# Side-chain substitutions in a minibinder against a DUF3077 domain-containing protein

The site on this DUF3077 domain-containing protein posed a problem of mixed chemistry. Its strands and helical segments presented hydrophobic side chains interspersed with polar and charged groups, so a binder had to cover the nonpolar surface while leaving the polar groups a partner or access to water. All structures were computed, and every statement about binding rests on a prediction, not a measurement.

Target sequence: MSRNLCLTRQCLGLVTRIECSVRPLAGDNGMWTLLFAAGMAGEQPSAIKSQGPFCGPVLAESILDSIVESLTTHGYQLADDPQIWCLHLQAQLRQMNGDRGRSGGDFQFHPEH

Starting 64-residue minibinder: MSEKEKLKKEYQEKLEEFKEIFKKKGLSPDNPKEIDAEDYELYRKYFAELADFKLFLVTFKYSN

The predicted pose of the binder on its target:
Amino acid sequence: MSRNLCLTRQCLGLVTRIECSVRPLAGDNGMWTLLFAAGMAGEQPSAIKSQGPFCGPVLAESILDSIVESLTTHGYQLADDPQIWCLHLQAQLRQMNGDRGRSGGDFQFHPEH
Amino acid sequence: MSEKEKLKKEYQEKLEEFKEIFKKKGLSPDNPKEIDAEDYELYRKYFAELADFKLFLVTFKYSN
Repeated sequence: MSRNLCLTRQCLGLVTRIECSVRPLAGDNGMWTLLFAAGMAGEQPSAIKSQGPFCGPVLAESILDSIVESLTTHGYQLADDPQIWCLHLQAQLRQMNGDRGRSGGDFQFHPEH
Repeated sequence: MSEKEKLKKEYQEKLEEFKEIFKKKGLSPDNPKEIDAEDYELYRKYFAELADFKLFLVTFKYSN
């Protein structure tokens, strides 16, 4: 089950933003990934990062919870803001799926590729 | 030195470059009392780099 979070940190009107997603990897193999985008609110993300693969959504969610807790110790707070960098995170996911999906003979079908 | 430790040092060096700029201008990077219009872009770039570094730090042990 996919999940999205947004965290923000504010200083005198400047807002930095970290978006987090839990996504399954292609192949229906029970593998999951965490995706992150960071940057200034209202701009393109300055960083895109992934973690994984993880066996199952429960492990991925647990690791995400630990990362979120760590971010709050660095001054970030969970926000109700809608996700604004979903296309950047989806592009990262497609890259991860493409990197893992190559096989001998080089024939593959990647609808999101 | 591991690839991840090299990347950590690169982040730290970039942040130190910002801190030297702040020092030369007499500005506080972490606790500004106000941000004047001419300094806004400097703080914006610094806070973006700081966010990238914080994300790197909290994900460090889960990275390849």

The binder engaged the site mainly through its second helix, from Y40 to Y62, with further contacts from loop residues P32, I35 and S63. Each variant was made from the running best, initially the starting design, and compared with it.

## 1. D52T + L55I

D52T + L55I ranked far lower than the starting design. Binder D52 had rested against target A47, and binder L55 against target I18, F36 and K49, but the variant could not be placed reliably. Both new side chains branch at the β-carbon, which may have suited the helix or its packing poorly. Neither substitution was tested alone.

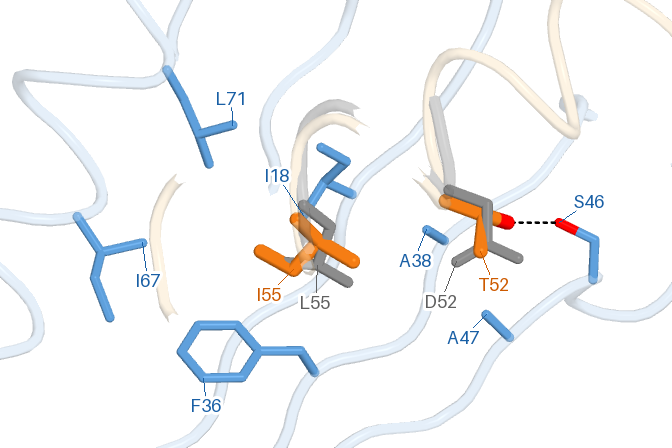
L55I and D52T, with old side chains in gray, new ones in orange, and target residues including I18, F36 and A47 in blue. Dashes in these pictures mark polar contacts in a single prediction; the text counts only contacts that most of the models share.

## 2. F47Y + A48F

Predicted affinity decreased sharply with F47Y + A48F. Binder F47 had covered target C11 and L14, while binder A48 lay against target M40. No dependable binding mode emerged afterward. A buried tyrosine hydroxyl or a rigid ring in the space of a methyl group could each have been responsible.

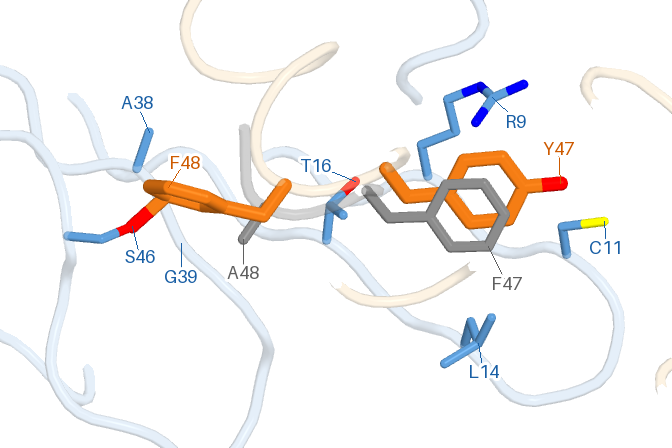
F47Y and A48F beside target C11, L14, T16 and S46.

## 3. L55V + S63I

The calculation strongly disfavored L55V + S63I. Binder L55 had occupied the patch around target I18 and F36, and binder S63 had made a backbone hydrogen bond with target Q51. The variant's position on the target was uncertain. Valine may have been too short for the patch, although isoleucine could also have disturbed the terminal loop.

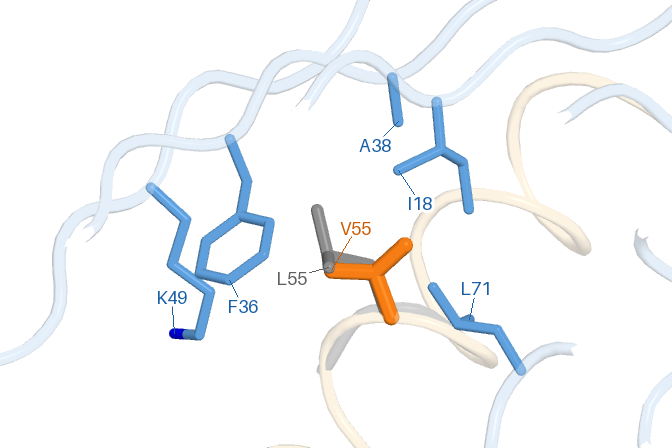
L55V, with the variant superimposed on the earlier design's pose, near target I18, F36 and K49.

## 4. R44H + A51R

R44H + A51R ranked lower than the running best. Binder H44 replaced the salt bridge to target E43 with a hydrogen bond. Binder A51 had touched target T16, whereas R51 reached target I18 and A38 and hydrogen-bonded to target S46 and the G39 backbone. Meanwhile, binder A48, D52 and K54 lost interactions with target M40, A47 and H74, respectively, suggesting that the new bonds came at the expense of the surrounding fit.

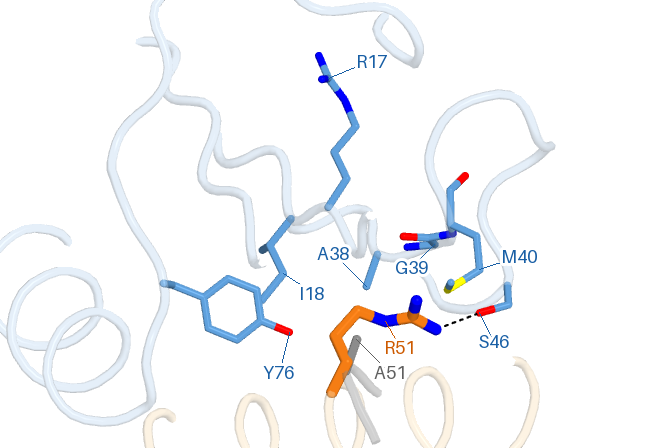
A51R among target I18, A38, G39 and S46.

## 5. E34R + Y40W

E34R + Y40W left predicted affinity essentially unchanged and was not retained. Binder E34 had only grazed target L12, and R34 found no lasting partner. Binder W40 lay on target L14 as the tyrosine had, with some reshuffling of nearby contacts, so the larger ring apparently found little more to cover.

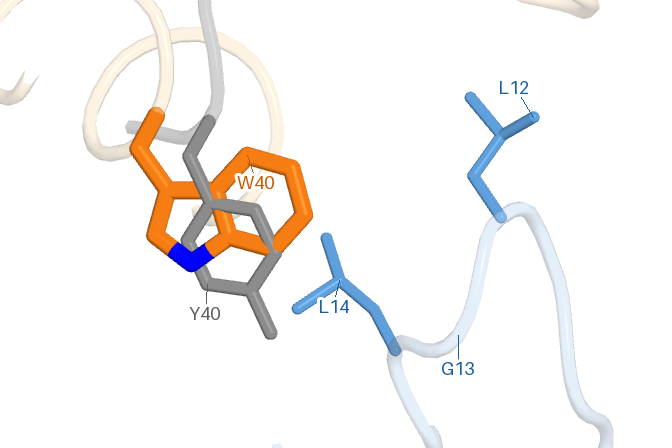
Y40W next to target L12, G13 and L14.

## 6. N64M

With N64M, predicted affinity decreased. The binder's terminal asparagine had made marginal contact with target G52, and methionine formed no persistent interaction. These contacts did little to explain the decline, though an exposed hydrophobic side chain would offer no obvious benefit.

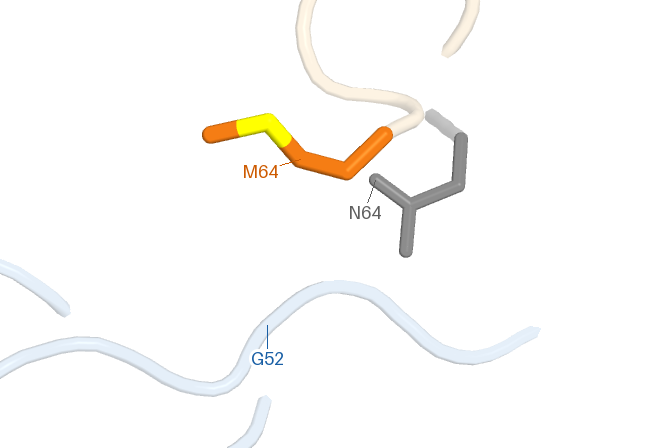
N64M near target G52.

## 7. T59S + S63G

T59S + S63G ranked much lower, leaving the starting design as the running best. Binder T59 had nestled among target F36, Q51 and I67, and binder S63 had bonded to target Q51. The variant had no well-defined placement. Removing the threonine methyl may have weakened packing, and glycine may have loosened the chain end, but the effects were not separated.

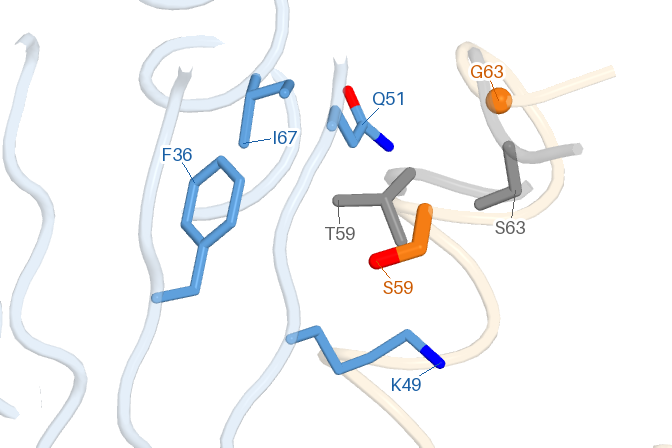
T59S and S63G with target F36, K49, Q51 and I67.

## 8. D52E

D52E increased predicted affinity and became the running best. Binder E52 kept the aspartate's contact with target A47 and added both packing and a hydrogen bond to target S46. Because the charge was unchanged, the gain plausibly came from reach, with an extra methylene bringing the carboxylate to the serine. Glutamate also tends to suit helices better than aspartate does.

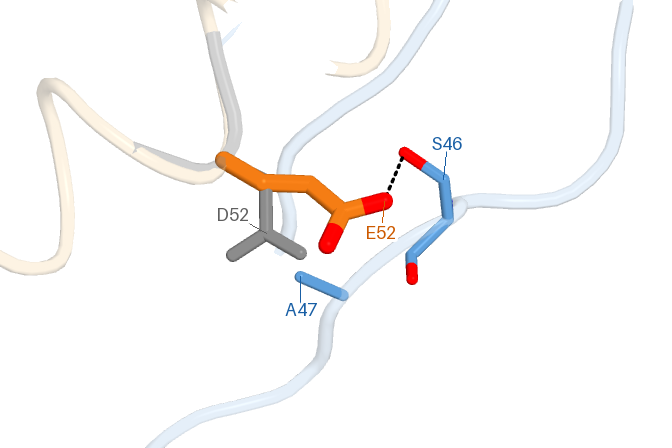
D52E alongside target S46 and A47.

## 9. A48M + K54H

A48M + K54H ranked higher, and both substitutions were carried forward with D52E. Binder M48 retained the contact with target M40 and extended to target S46. Binder K54 had lain against target H74 and Y76, hydrogen-bonding to the former; H54 touched both but bonded to Y76. Contact with target I67 passed from binder T59 to V58. Either the flexible methionine or a ring placed beside aromatic partners could have supplied the gain.

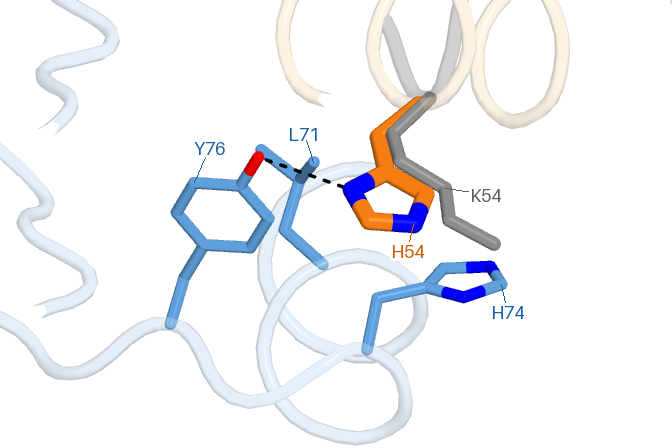
K54H beside target L71, H74 and Y76.

## 10. V58Y

V58Y was strongly disfavored relative to the new running best. Binder V58 had fitted against target I67, S70 and L71. Tyrosine kept only S70 of these and hydrogen-bonded to target H74, while further hydrogen bonds appeared at binder H54 and Y62. The ring was probably too large for the space, and the polar gains apparently did not offset its departure from the hydrophobic surface.

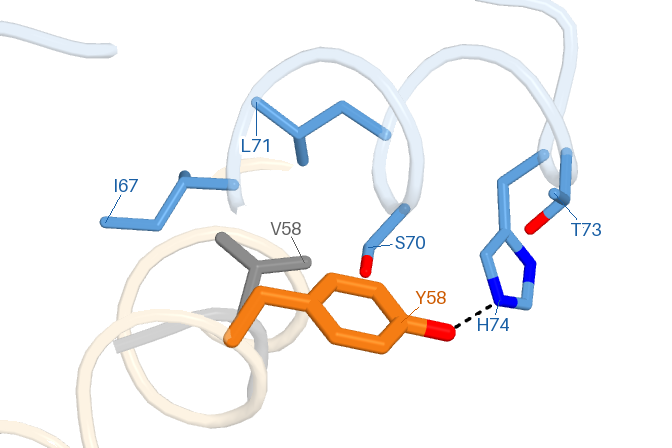
V58Y with target I67, S70, L71 and H74.

## 11. P32Q

P32Q ranked about level with the running best and was not kept. In the binder loop, glutamine preserved proline's contact with target L12 but not with target C11. Binder I35, Y43 and F47 gained contacts with target L12 or L14, while binder R44 lost its contact with L14. This edge of the interface seemed to accept alternative arrangements.

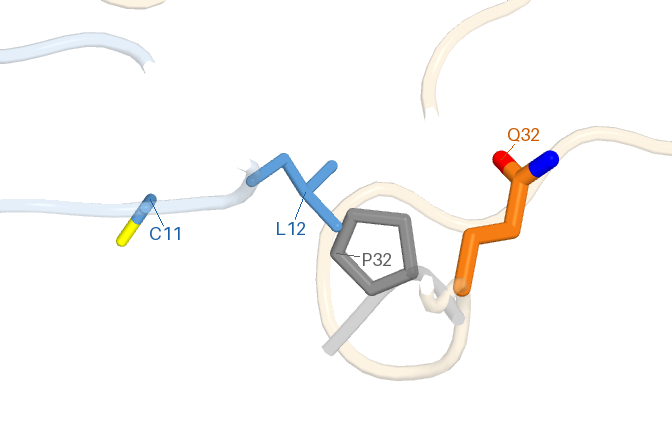
P32Q near target C11 and L12.

## 12. E34A

The calculation was indifferent to E34A, so the running best stood. Glutamate and alanine at this binder loop position each merely brushed target L12. Together with the neutral variant containing E34R, this suggested that the negative charge contributed little.

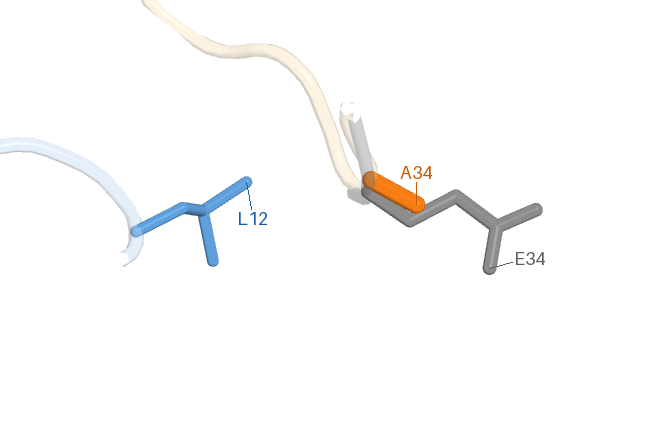
E34A next to target L12.

## 13. V58I

Predicted affinity decreased greatly with V58I. Binder I58 still met target I67 and L71 but no longer target S70, and binder S63 lost its hydrogen bond to target Q51. So large an effect from one added carbon suggested a tight space, where extra bulk could shift the end of the binder helix.

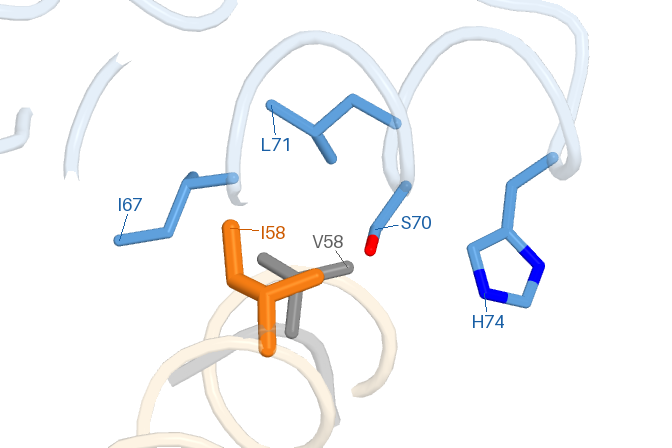
V58I among target I67, S70, L71 and H74.

## 14. N31S + P32Q

N31S + P32Q produced no appreciable change in rank and was set aside. Binder position 31 had no stable target partner with either side chain. Binder Q32 gave up proline's contact with target C11 and only skimmed target L12. Neighboring contacts rearranged as in variant 11, again consistent with a tolerant loop position.

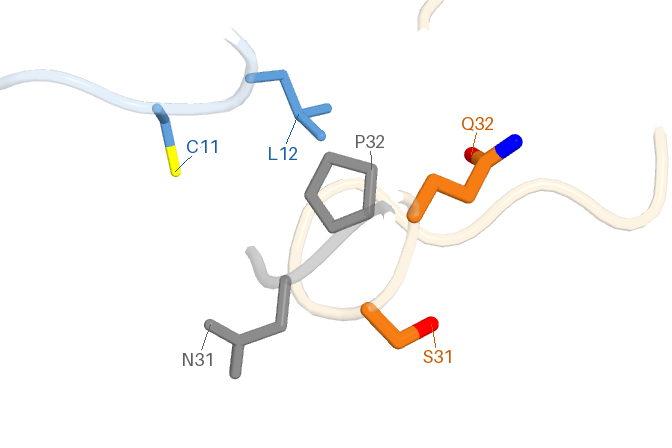
P32Q and N31S with target C11 and L12.

## 15. I35V + R44K

I35V + R44K was disfavored by the calculation. Shortening binder I35 to valine left only a glancing contact with target L12. Binder K44 preserved arginine's salt bridge to target E43 and its packing against target L14 and M40. The loop contact was the visible loss, but a cost from exchanging the guanidinium group for an amine could not be excluded.

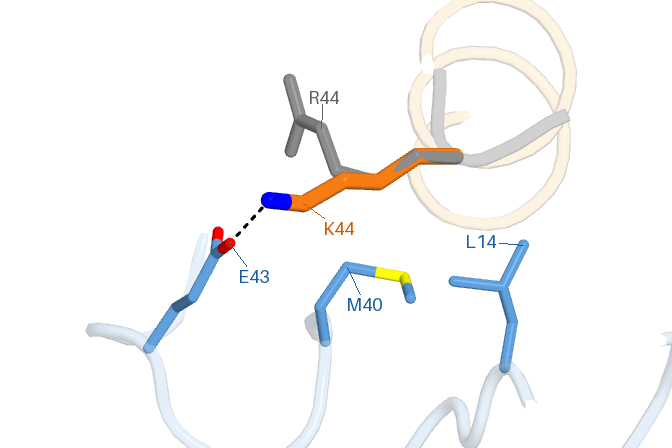
R44K beside target L14, M40 and E43.

## 16. L55F

L55F ranked far below the running best. Binder F55 touched the same target residues as leucine: I18, F36, A38 and K49. Farther away, however, binder P32, I35 and R44 lost contact with target C11, L12 and L14, respectively. The bulkier ring may have tilted the binder, showing how unchanged local partners can conceal a poorer overall fit.

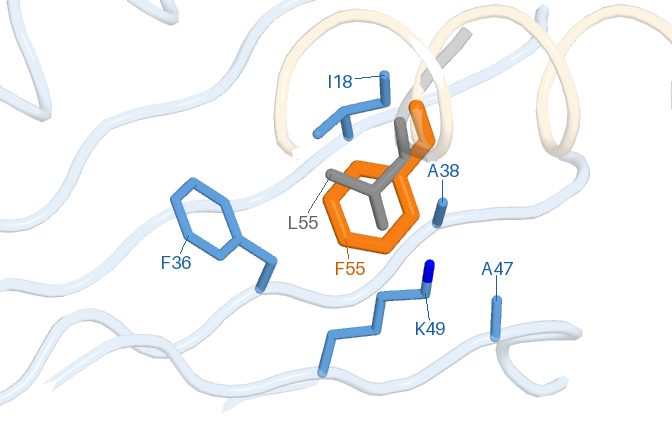
L55F among target I18, F36, A38 and K49.

## 17. F47P

A large decrease in predicted affinity followed F47P. Proline kept phenylalanine's contact with target C11 but exchanged target L14 for L12. Binder Y43 and Y46 gained contacts in this region, while binder P32, I35 and Y40 lost some. Proline lacks the backbone hydrogen-bond donor that a helix needs, so distortion of the binding helix was a likely cause.

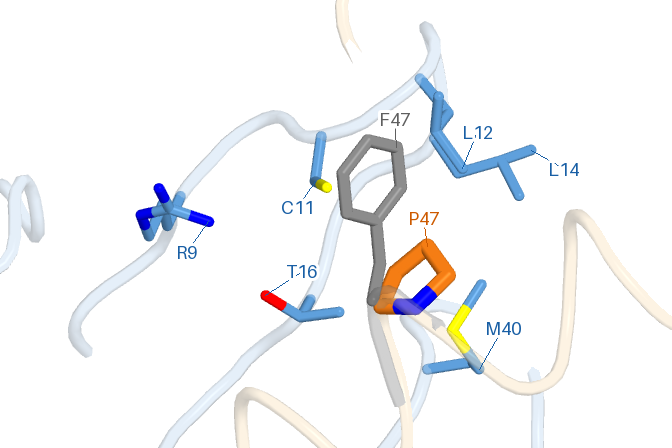
F47P near target C11, L12 and L14.

## 18. F47L + V58A

F47L + V58A was favored by the calculation and became the running best. Binder L47 maintained phenylalanine's contacts with target C11 and L14, and binder A58 kept target I67 and L71 while releasing S70. Binder T59 regained target I67 and traded packing on target K49 for a hydrogen bond, and binder Y62 bonded to target S66. Alanine may have let the helix settle closer, consistent with the penalties for tyrosine and isoleucine, but neither substitution was isolated.

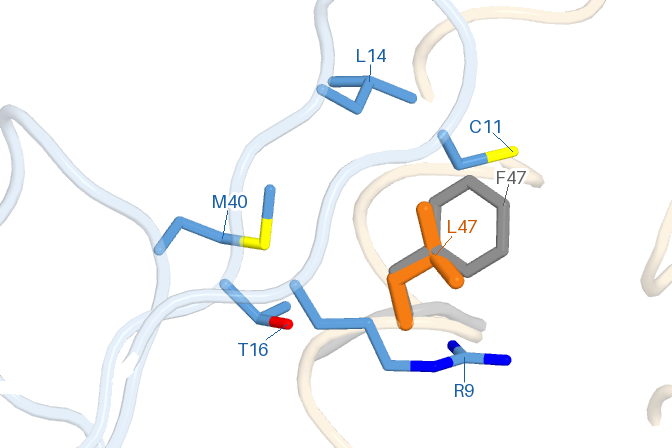
F47L with target C11, L14, T16 and M40.

## Final design and the preferences of the site

The best design overall was variant 18, carrying F47L + A48M + D52E + K54H + V58A. It ranked far higher than the starting design, and its interface was predicted with confidence.

Final sequence: MSEKEKLKKEYQEKLEEFKEIFKKKGLSPDNPKEIDAEDYELYRKYLMELAEFHLFLATFKYSN

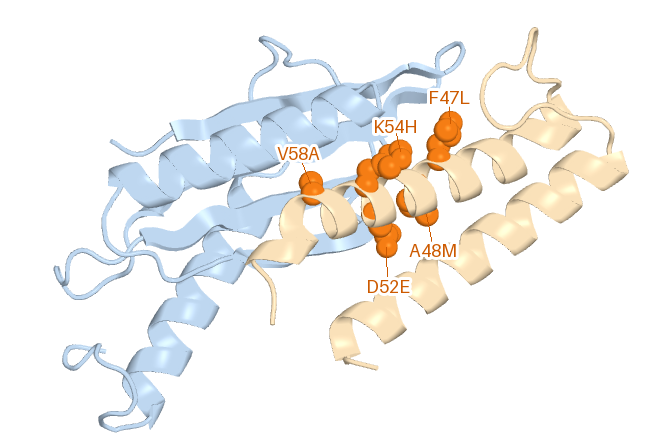
The final complex, with the target in pale blue, the binder in pale orange, and side chains that differ from the start as orange spheres.

The predictions favored a binding helix with closely sized nonpolar side chains. Binder position 55 was best served by leucine, lying on target I18 and F36, and position 58 by a small residue facing target I67 and L71. Binder L47 on target C11 and L14, and binder M48 on target M40, each belonged to a favored pair of substitutions.

Around these, the preferred design placed polar groups within reach of partners: binder R44 with target E43, binder E52 with target S46, and binder H54 with target Y76. Binder T59, Y62 and S63 hydrogen-bonded to target K49, S66 and Q51, respectively. Of these residues, only E52 had its benefit isolated. Binder loop positions 31, 32 and 34 tolerated the changes tried, without gain.

The calculations argued most directly against residues larger than valine at binder position 58, phenylalanine at 55, proline at 47 and, less strongly, methionine at 64. Paired substitutions also cast doubt on β-branching at 55, arginine at 51 and trimming at 35 or 59. Overall, the predictions favored added hydrogen bonds when the surrounding hydrophobic fit was preserved.